# Fitting a nanobody to an Imm1 family immunity protein

A surface that mixes greasy and charged side chains poses an awkward problem: a binder must cover the nonpolar groups without leaving polar ones cut off from both water and bonding partners. The site on this Burkholderia Imm1 family immunity protein is such a surface, with aromatic, aliphatic and amide side chains along its strands and acidic residues in its loops.

Target sequence: MYADDFDGENEVATLDELIEFLGRKPAFNANNFTLTFEDDGFPQLNIFSKDEIAVVYYMDAGENFVSQGRSREVAVETFYENKLGGEVKLAKSCVVAKDEAIEAAKQFFSTRKRPDVLSWDEL

Starting nanobody: QVQLVESGGGLVQAGGSLRLSCAASGFISSILIVWWYRQAPGKEREWVAAIRISSGRTWYADSVKGRFTISRDNAKNTVYLQMNSLKPEDTAVYYCNVLTFPAVDPKSNYWGQGTQVTVSA

Structure prediction before any mutation:
């Protein structure tokens, strides 16, 4: 699996390596992960993480989804594109627990398909 | 709202080159990824290239690898598709598709109207 974060491109070969990688918080108590299997880059799992929360995207060319969280509040939560900042304001309705995002990443690693451990909204 | 305008299509002989542009206007600071798609008459729409705007990271379909290059100019809010070594099989309407980050704005998926590319033998 190809795995990128704030510190650049990496490869992970095992679930243990994936879990360790997803624990990284290089700046702002945050990270931005991109997980892929193939050079064509799709399907792709993208994870914005900060503190103990995350927003997850699954993208597969015309079939694109964002995580559906529990909040009904009409508000935003701030995440970061890179270790220098690049603030990204995401709807609180999309926010899930970081542990749930990690479970989704583990399922994506094993199946190469959209994880069903999360609820999703189609984009 | 985001509005998208494709340009740069036209008629070219096989082996030739074209550069397509996708200019975004309006609310653009929240763009996650831009795709180029194409649709030939009687065929399903297919993706050919993608760029993640924040990182500049790019991806290509196998049918265009080594011939097409997607790029960005963030100052102009424009994404380009450089198409080299064009083949008659590349004849299609080319569309840009923009996914934005979800915020309080309810729409996050935008399509342009398309630009025609015709490659003659």
């Amino acid at each position: 699996m190809y795995a990128d974060d704030f510190d650049g491109e990496n490869e992970v070969a095992t679930l243990d390596e994936l879990i360790e990688f997803l624990g990284r918080k290089p700046a702002f108590n945050a990270n931005n992960f991109t997980l892929t299997f193939e050079d064509d880059g799709f399907p792709q799992l993208n994870i914005f993480s900060k503190d103990e929360i995350a927003v997850v995207y699954y993208m597969d060319a015309g079939e694109n989804f964002v995580s559906q969280g529990r909040s009904r509040e009409v508000a935003v939560e701030t995440f970061y594109e890179n270790k220098l900042g690049g603030e990204v304001k995401l709807a609180k309705s999309c926010v899930v627990a970081k542990d749930e995002a990690i479970e989704a990443a583990k399922q994506f690693f094993s199946t190469r398909k959209r994880p069903d451990v999360l609820s999703w909204d189609e984009l | 709202q985001v509005q998208l305008v494709e340009s740069g299509g036209g008629l070219v002989q096989a082996g030739g080159s074209l550069r397509l542009s996708c200019a975004a206007s309006g609310f653009i600071s929240s763009i996650l990824i831009v795709w180029w798609y194409r649709q030939a008459p009687g065929k399903e729409r297919e993706w050919v290239a993608a760029i993640r705007i924040s990182s500049g990271r790019t991806w290509y379909a196998d049918s265009v690898k080594g011939r097409f290059t997607i790029s960005r100019d963030n100052a102009k809010n424009t994404v380009y598709l450089q198409m080299n070594s064009l083949k008659p099989e590349d004849t299609a309407v080319y569309y840009c598709n923009v996914l934005t980050f979800p915020a309080v704005d309810p729409k996050s998926n935008y399509w342009g109207q398309g630009t025609q590319v015709t490659v003659s033998a």

All structures and binding effects here were computed, and none was tested experimentally. Numbering is sequential along each chain and follows no antibody scheme.

The starting nanobody touched the target through its three binding loops, CDR1 to CDR3, and part of its framework. A script chose replacements, building each variant on the best design so far, called the working design.

## L32M/R52N/W59S/L99K

Predicted binding was greatly diminished by L32M/R52N/W59S/L99K. Beforehand, binder L32 lay against target Y57 and M59, and binder L99 against target N64. In CDR2, R52 bonded with target T34 and E81, while W59 covered target D40, G41, F42 and Q44. The variant could not be placed reliably on the target, and no single replacement could be blamed.

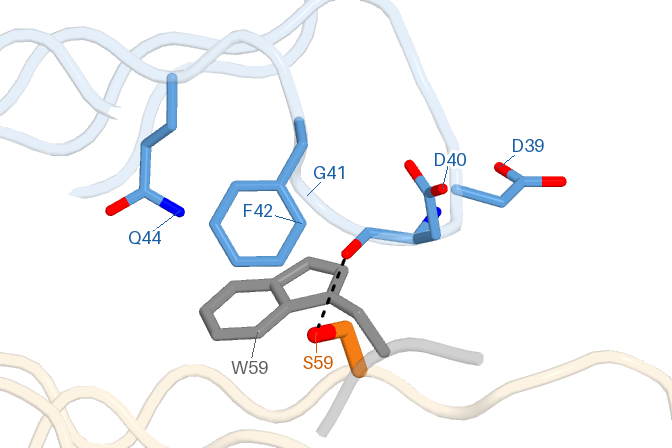
Binder W59S beside target D40, F42 and Q44, with the old side chain gray, the new one orange and target residues blue. Dashes in these pictures mark polar contacts in a single prediction; some don't hold up in repeat predictions, and the text doesn't count them.

## I33M/R57K

The I33M/R57K form was predicted to grip the target about as tightly as the starting design. In CDR1, methionine touched target F42 and M59 as isoleucine had, and in CDR2, lysine kept the salt bridge to target D4. Both replacements preserved the local chemistry, which probably explains the tie. Neither was kept.

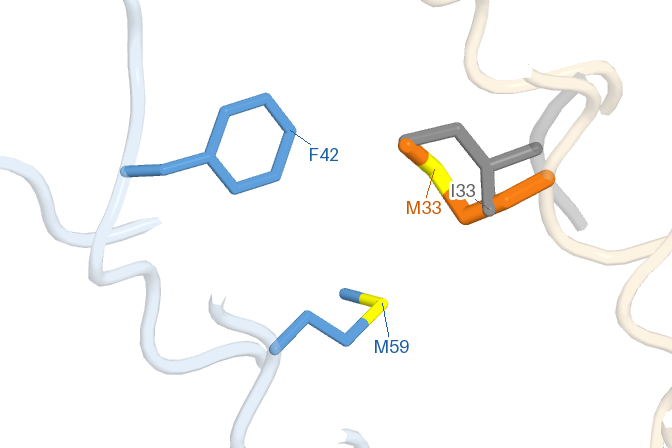
Binder I33M next to target F42 and M59.

## P102A

Variant P102A was computed to be affinity-enhancing and became the working design. The CDR3 proline had rested against target Y57, V66 and C94. Alanine retained the backbone hydrogen bond with target A91 and added one from its backbone to target Y57, while binder L99 gained contact with target M59. Proline lacks a backbone NH and restricts loop shape, so relieving either limitation may have helped.

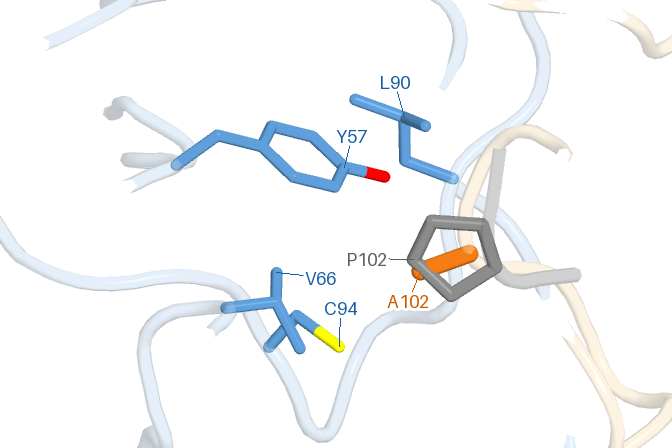
Binder P102A among target Y57, V66, L90 and C94.

## F101Y

Under F101Y, interaction with the target was expected to be essentially unaffected. The CDR3 phenylalanine sat against target F48, E81, V88 and L90. Tyrosine kept those neighbours and hydrogen-bonded to target E81, but that bond may only have repaid the cost of taking its hydroxyl out of water. Phenylalanine stayed.

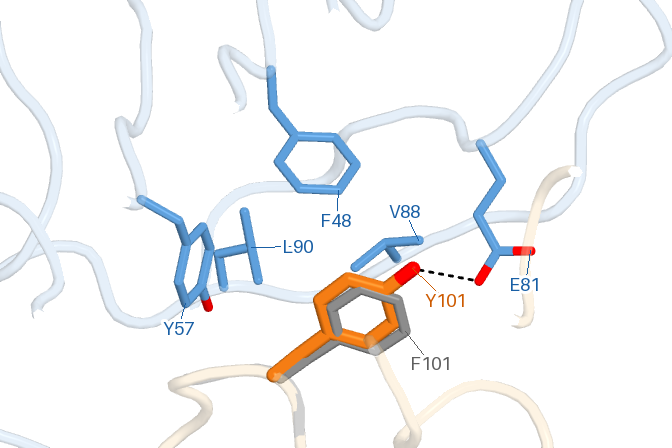
Binder F101Y with target F48, E81, V88 and L90.

## V104L

Taken alone, V104L was predicted to bind about as tightly as the working design. This CDR3 valine touched target V74, and the longer leucine also reached target A75 and V76. The broader contact brought no evident benefit, so the replacement was dropped.

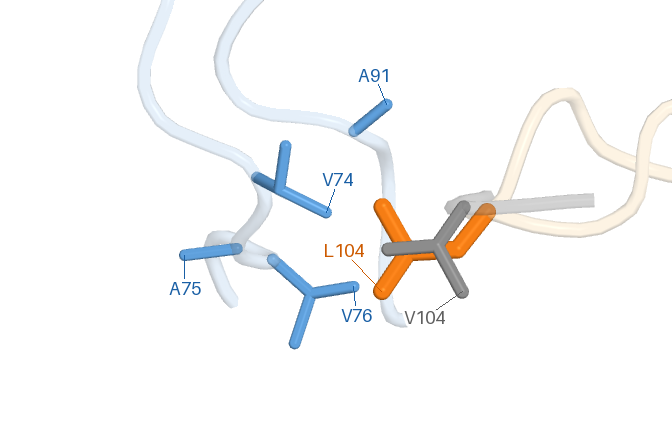
Binder V104L alongside target V74, A75 and V76.

## I33Y

Modelled binding fell sharply with I33Y, which was discarded. The CDR1 isoleucine had leaned on target F42, whereas tyrosine met target M59 and hydrogen-bonded to target Q44. Although binder Y37 gained packing against target G62, binder W35 lost target A61, binder L99 lost target M59 and N64, and binder D62 approached the like-charged target D40. The bulky ring seems to have nudged the wider interface out of place.

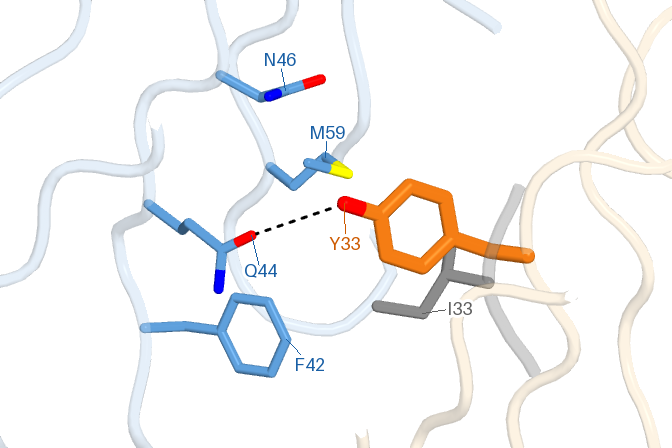
Binder I33Y near target F42, Q44 and M59.

## A50K

The A50K form was predicted to hold the target far less tightly and was set aside. The small CDR2 alanine had nestled against target F42. With lysine, no dependable bound arrangement emerged. A long, charged side chain plausibly found neither room nor a suitable partner beside that ring.

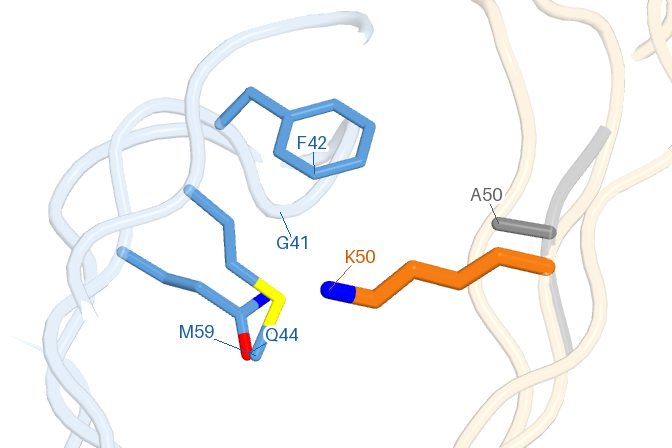
Binder A50K with target G41, F42, Q44 and M59.

## R52S/T100P

Variant R52S/T100P was computed to be strongly affinity-lowering and was not kept. In the working design, CDR2 R52 hydrogen-bonded to target N32 and T34, while CDR3 T100 only grazed target Y57. The variant's position on the target was uncertain. Serine may have been too short to replace arginine's bonds, or proline may have distorted CDR3.

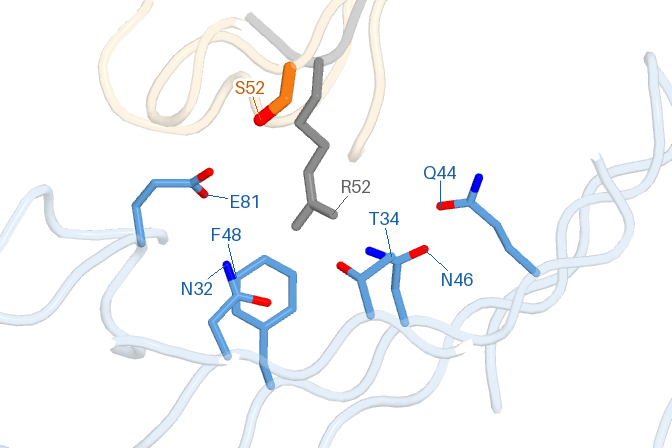
Binder R52S near target N32, T34 and E81.

## R52S/R57I/W59H/A103Q

Under R52S/R57I/W59H/A103Q, interaction was expected to be heavily disfavoured, so the working design stood. CDR2 lost the arginine that bonded to target N32 and T34, the arginine paired with target D4, and the tryptophan spanning the target loop around G41. In CDR3, A103 had merely brushed target K89 and A91. The CDR2 losses are the likelier cause, though there was no trustworthy complex to inspect.

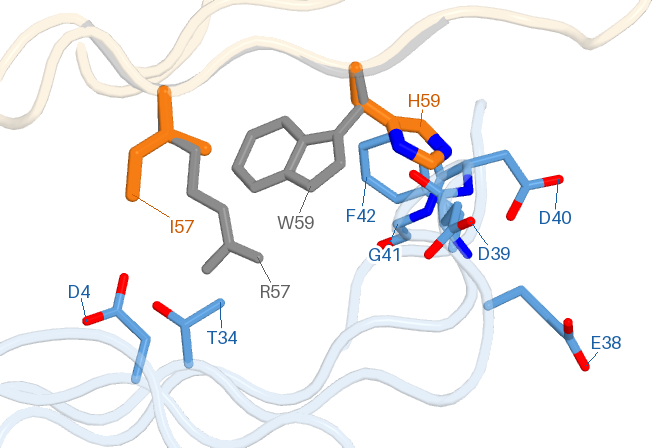
Binder W59H and R57I, laid onto the earlier design's pose, near target D4, D40 and F42.

## R57N

On its own, R57N was predicted to bind roughly as well as the working design. Asparagine exchanged the CDR2 salt bridge to target D4 for a hydrogen bond, and binder L99 lost contact with target M59. A positive charge thus appeared dispensable here, at least with a polar contact in its place. Arginine was retained.

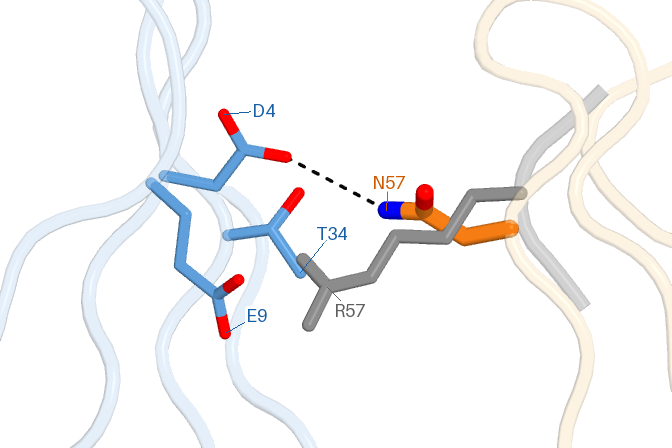
Binder R57N beside target D4, E9 and T34.

## S30P/L32F

Predicted binding was enhanced by S30P/L32F, and both CDR1 replacements joined the working design. Binder L32 had touched target Y57 and M59, and phenylalanine extended that reach to target N46 and F48. Meanwhile, binder I33 lost target F42 and binder W35 lost target A61.

Fuller coverage of the aromatic patch is a plausible explanation. However, although binder position 30 made no lasting contact before or after, proline could have helped by shaping the loop, so the gain belongs to the pair.

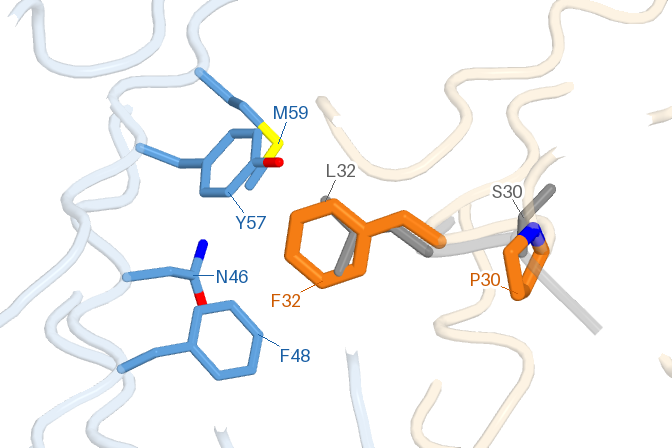
Binder L32F and S30P with target N46, F48, Y57 and M59.

## S54K/W59L/A103E/N109K

The S54K/W59L/A103E/N109K form had a far weaker predicted grip and was rejected. Binder K54 and K109 still touched target E81 and L123, respectively, but lost their predecessors' hydrogen bonds. Binder L59 kept only target D40 from tryptophan's broad footprint, and binder W47, A50 and A102 also lost packing. Binder E103 gained a hydrogen bond to the backbone of target K89, apparently too little to compensate.

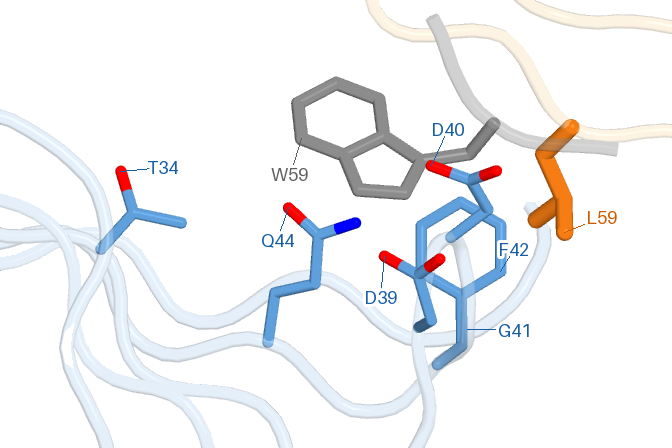
Binder W59L beside target D40, G41, F42 and Q44.

## F101Y, revisited

Variant F101Y, now alongside binder P30 and F32, was computed to be roughly affinity-preserving. Tyrosine again bonded to target E81 and kept target V88 and L90, but gave up phenylalanine's contact with target F48. Binder Y37 picked up target A61. Gains and losses seemed to balance, and the working design was unchanged.

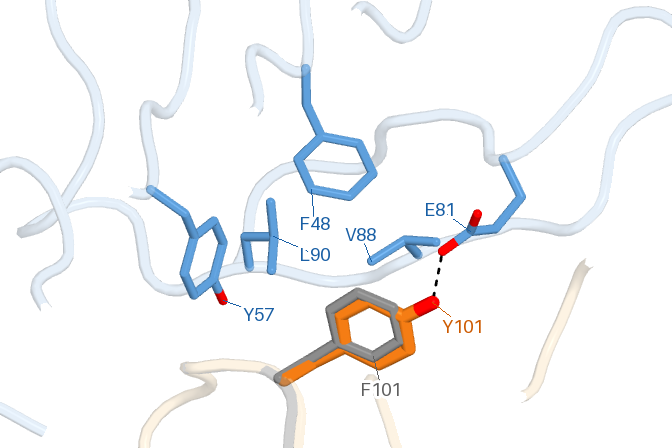
Binder F101Y among target F48, E81, V88 and L90.

## F32Y/I33K/R57P/A103V

Under F32Y/I33K/R57P/A103V, interaction was expected to be strongly disfavoured, and the variant was dropped. Binder Y32 hydrogen-bonded to target N46 but lost target Y57, while binder K33 bonded to target Q44 and stayed against target M59. Binder P57 gave up the salt bridge to target D4, binder R52 lost a bond to target N46, and binder V103 made only glancing contacts. Adding polarity over a greasy patch may have been costly, as may placing proline in CDR2.

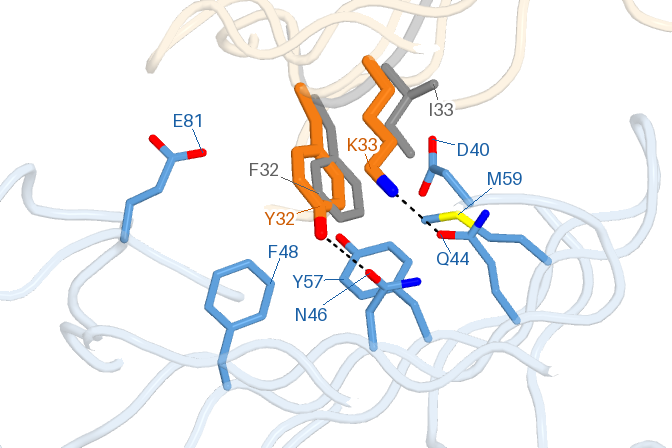
Binder F32Y and I33K near target Q44, N46, Y57 and M59.

## I33V/F101Y/A103G/S108H

Taken together, I33V/F101Y/A103G/S108H was predicted to bind more tightly than the working design and was adopted. Binder V33 kept contact with target M59, and binder Y101 bonded to target E81 while retaining target F48, V88 and L90. Binder G103, like alanine, only skimmed target K89 and A91. Binder H108 settled against target L123, which serine had scarcely reached. That packing may have helped, and F101Y alone had been neutral, but no replacement can be credited individually.

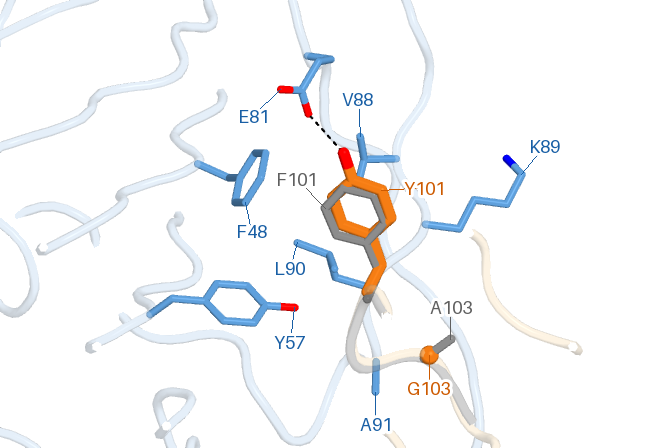
Binder F101Y and A103G with target F48, E81, K89 and A91.

## What the predictions favour

The best design carried S30P/L32F/I33V/F101Y/P102A/A103G/S108H. It was predicted to bind far better than the starting nanobody, with a confidently modelled interface.

Final sequence: QVQLVESGGGLVQAGGSLRLSCAASGFISPIFVVWWYRQAPGKEREWVAAIRISSGRTWYADSVKGRFTISRDNAKNTVYLQMNSLKPEDTAVYYCNVLTYAGVDPKHNYWGQGTQVTVSA

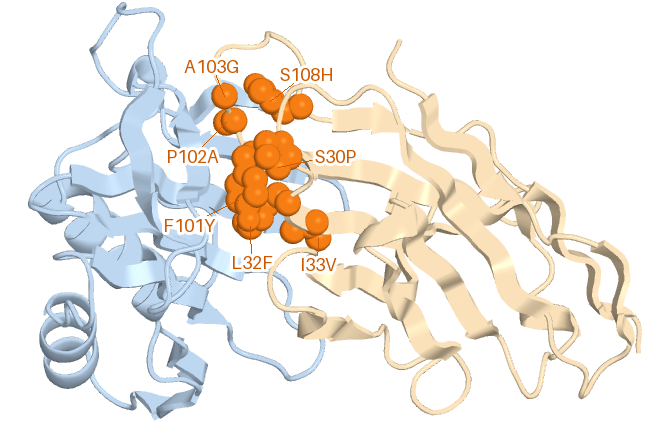
The final complex, with the target pale blue, the binder pale orange and side chains that differ from the start as orange spheres.

In CDR1, the predictions favour nonpolar cover for target F48, Y57 and M59: phenylalanine at binder position 32, introduced with proline at 30, and valine, isoleucine or methionine at 33. In CDR3, they favour an aromatic ring at 101 against target V88 and L90, and alanine at binder position 102, its backbone bonding to target Y57 and A91. P102A was the only replacement to improve predicted binding by itself. Binder H108 and N109 complete this side at target L123.

Around target F42, the models favour keeping the binder's small A50 and its tryptophans W35, W47 and W59. Binder R52 and S54 supply hydrogen bonds, though they, like binder W59, were only replaced in combinations. Binder position 57 accepts a charged or neutral polar partner for target D4.

The predictions argue against tyrosine at binder position 33, lysine at 50, and removing several CDR2 contacts at once. They also caution against chasing a new hydrogen bond at the expense of the packing around it.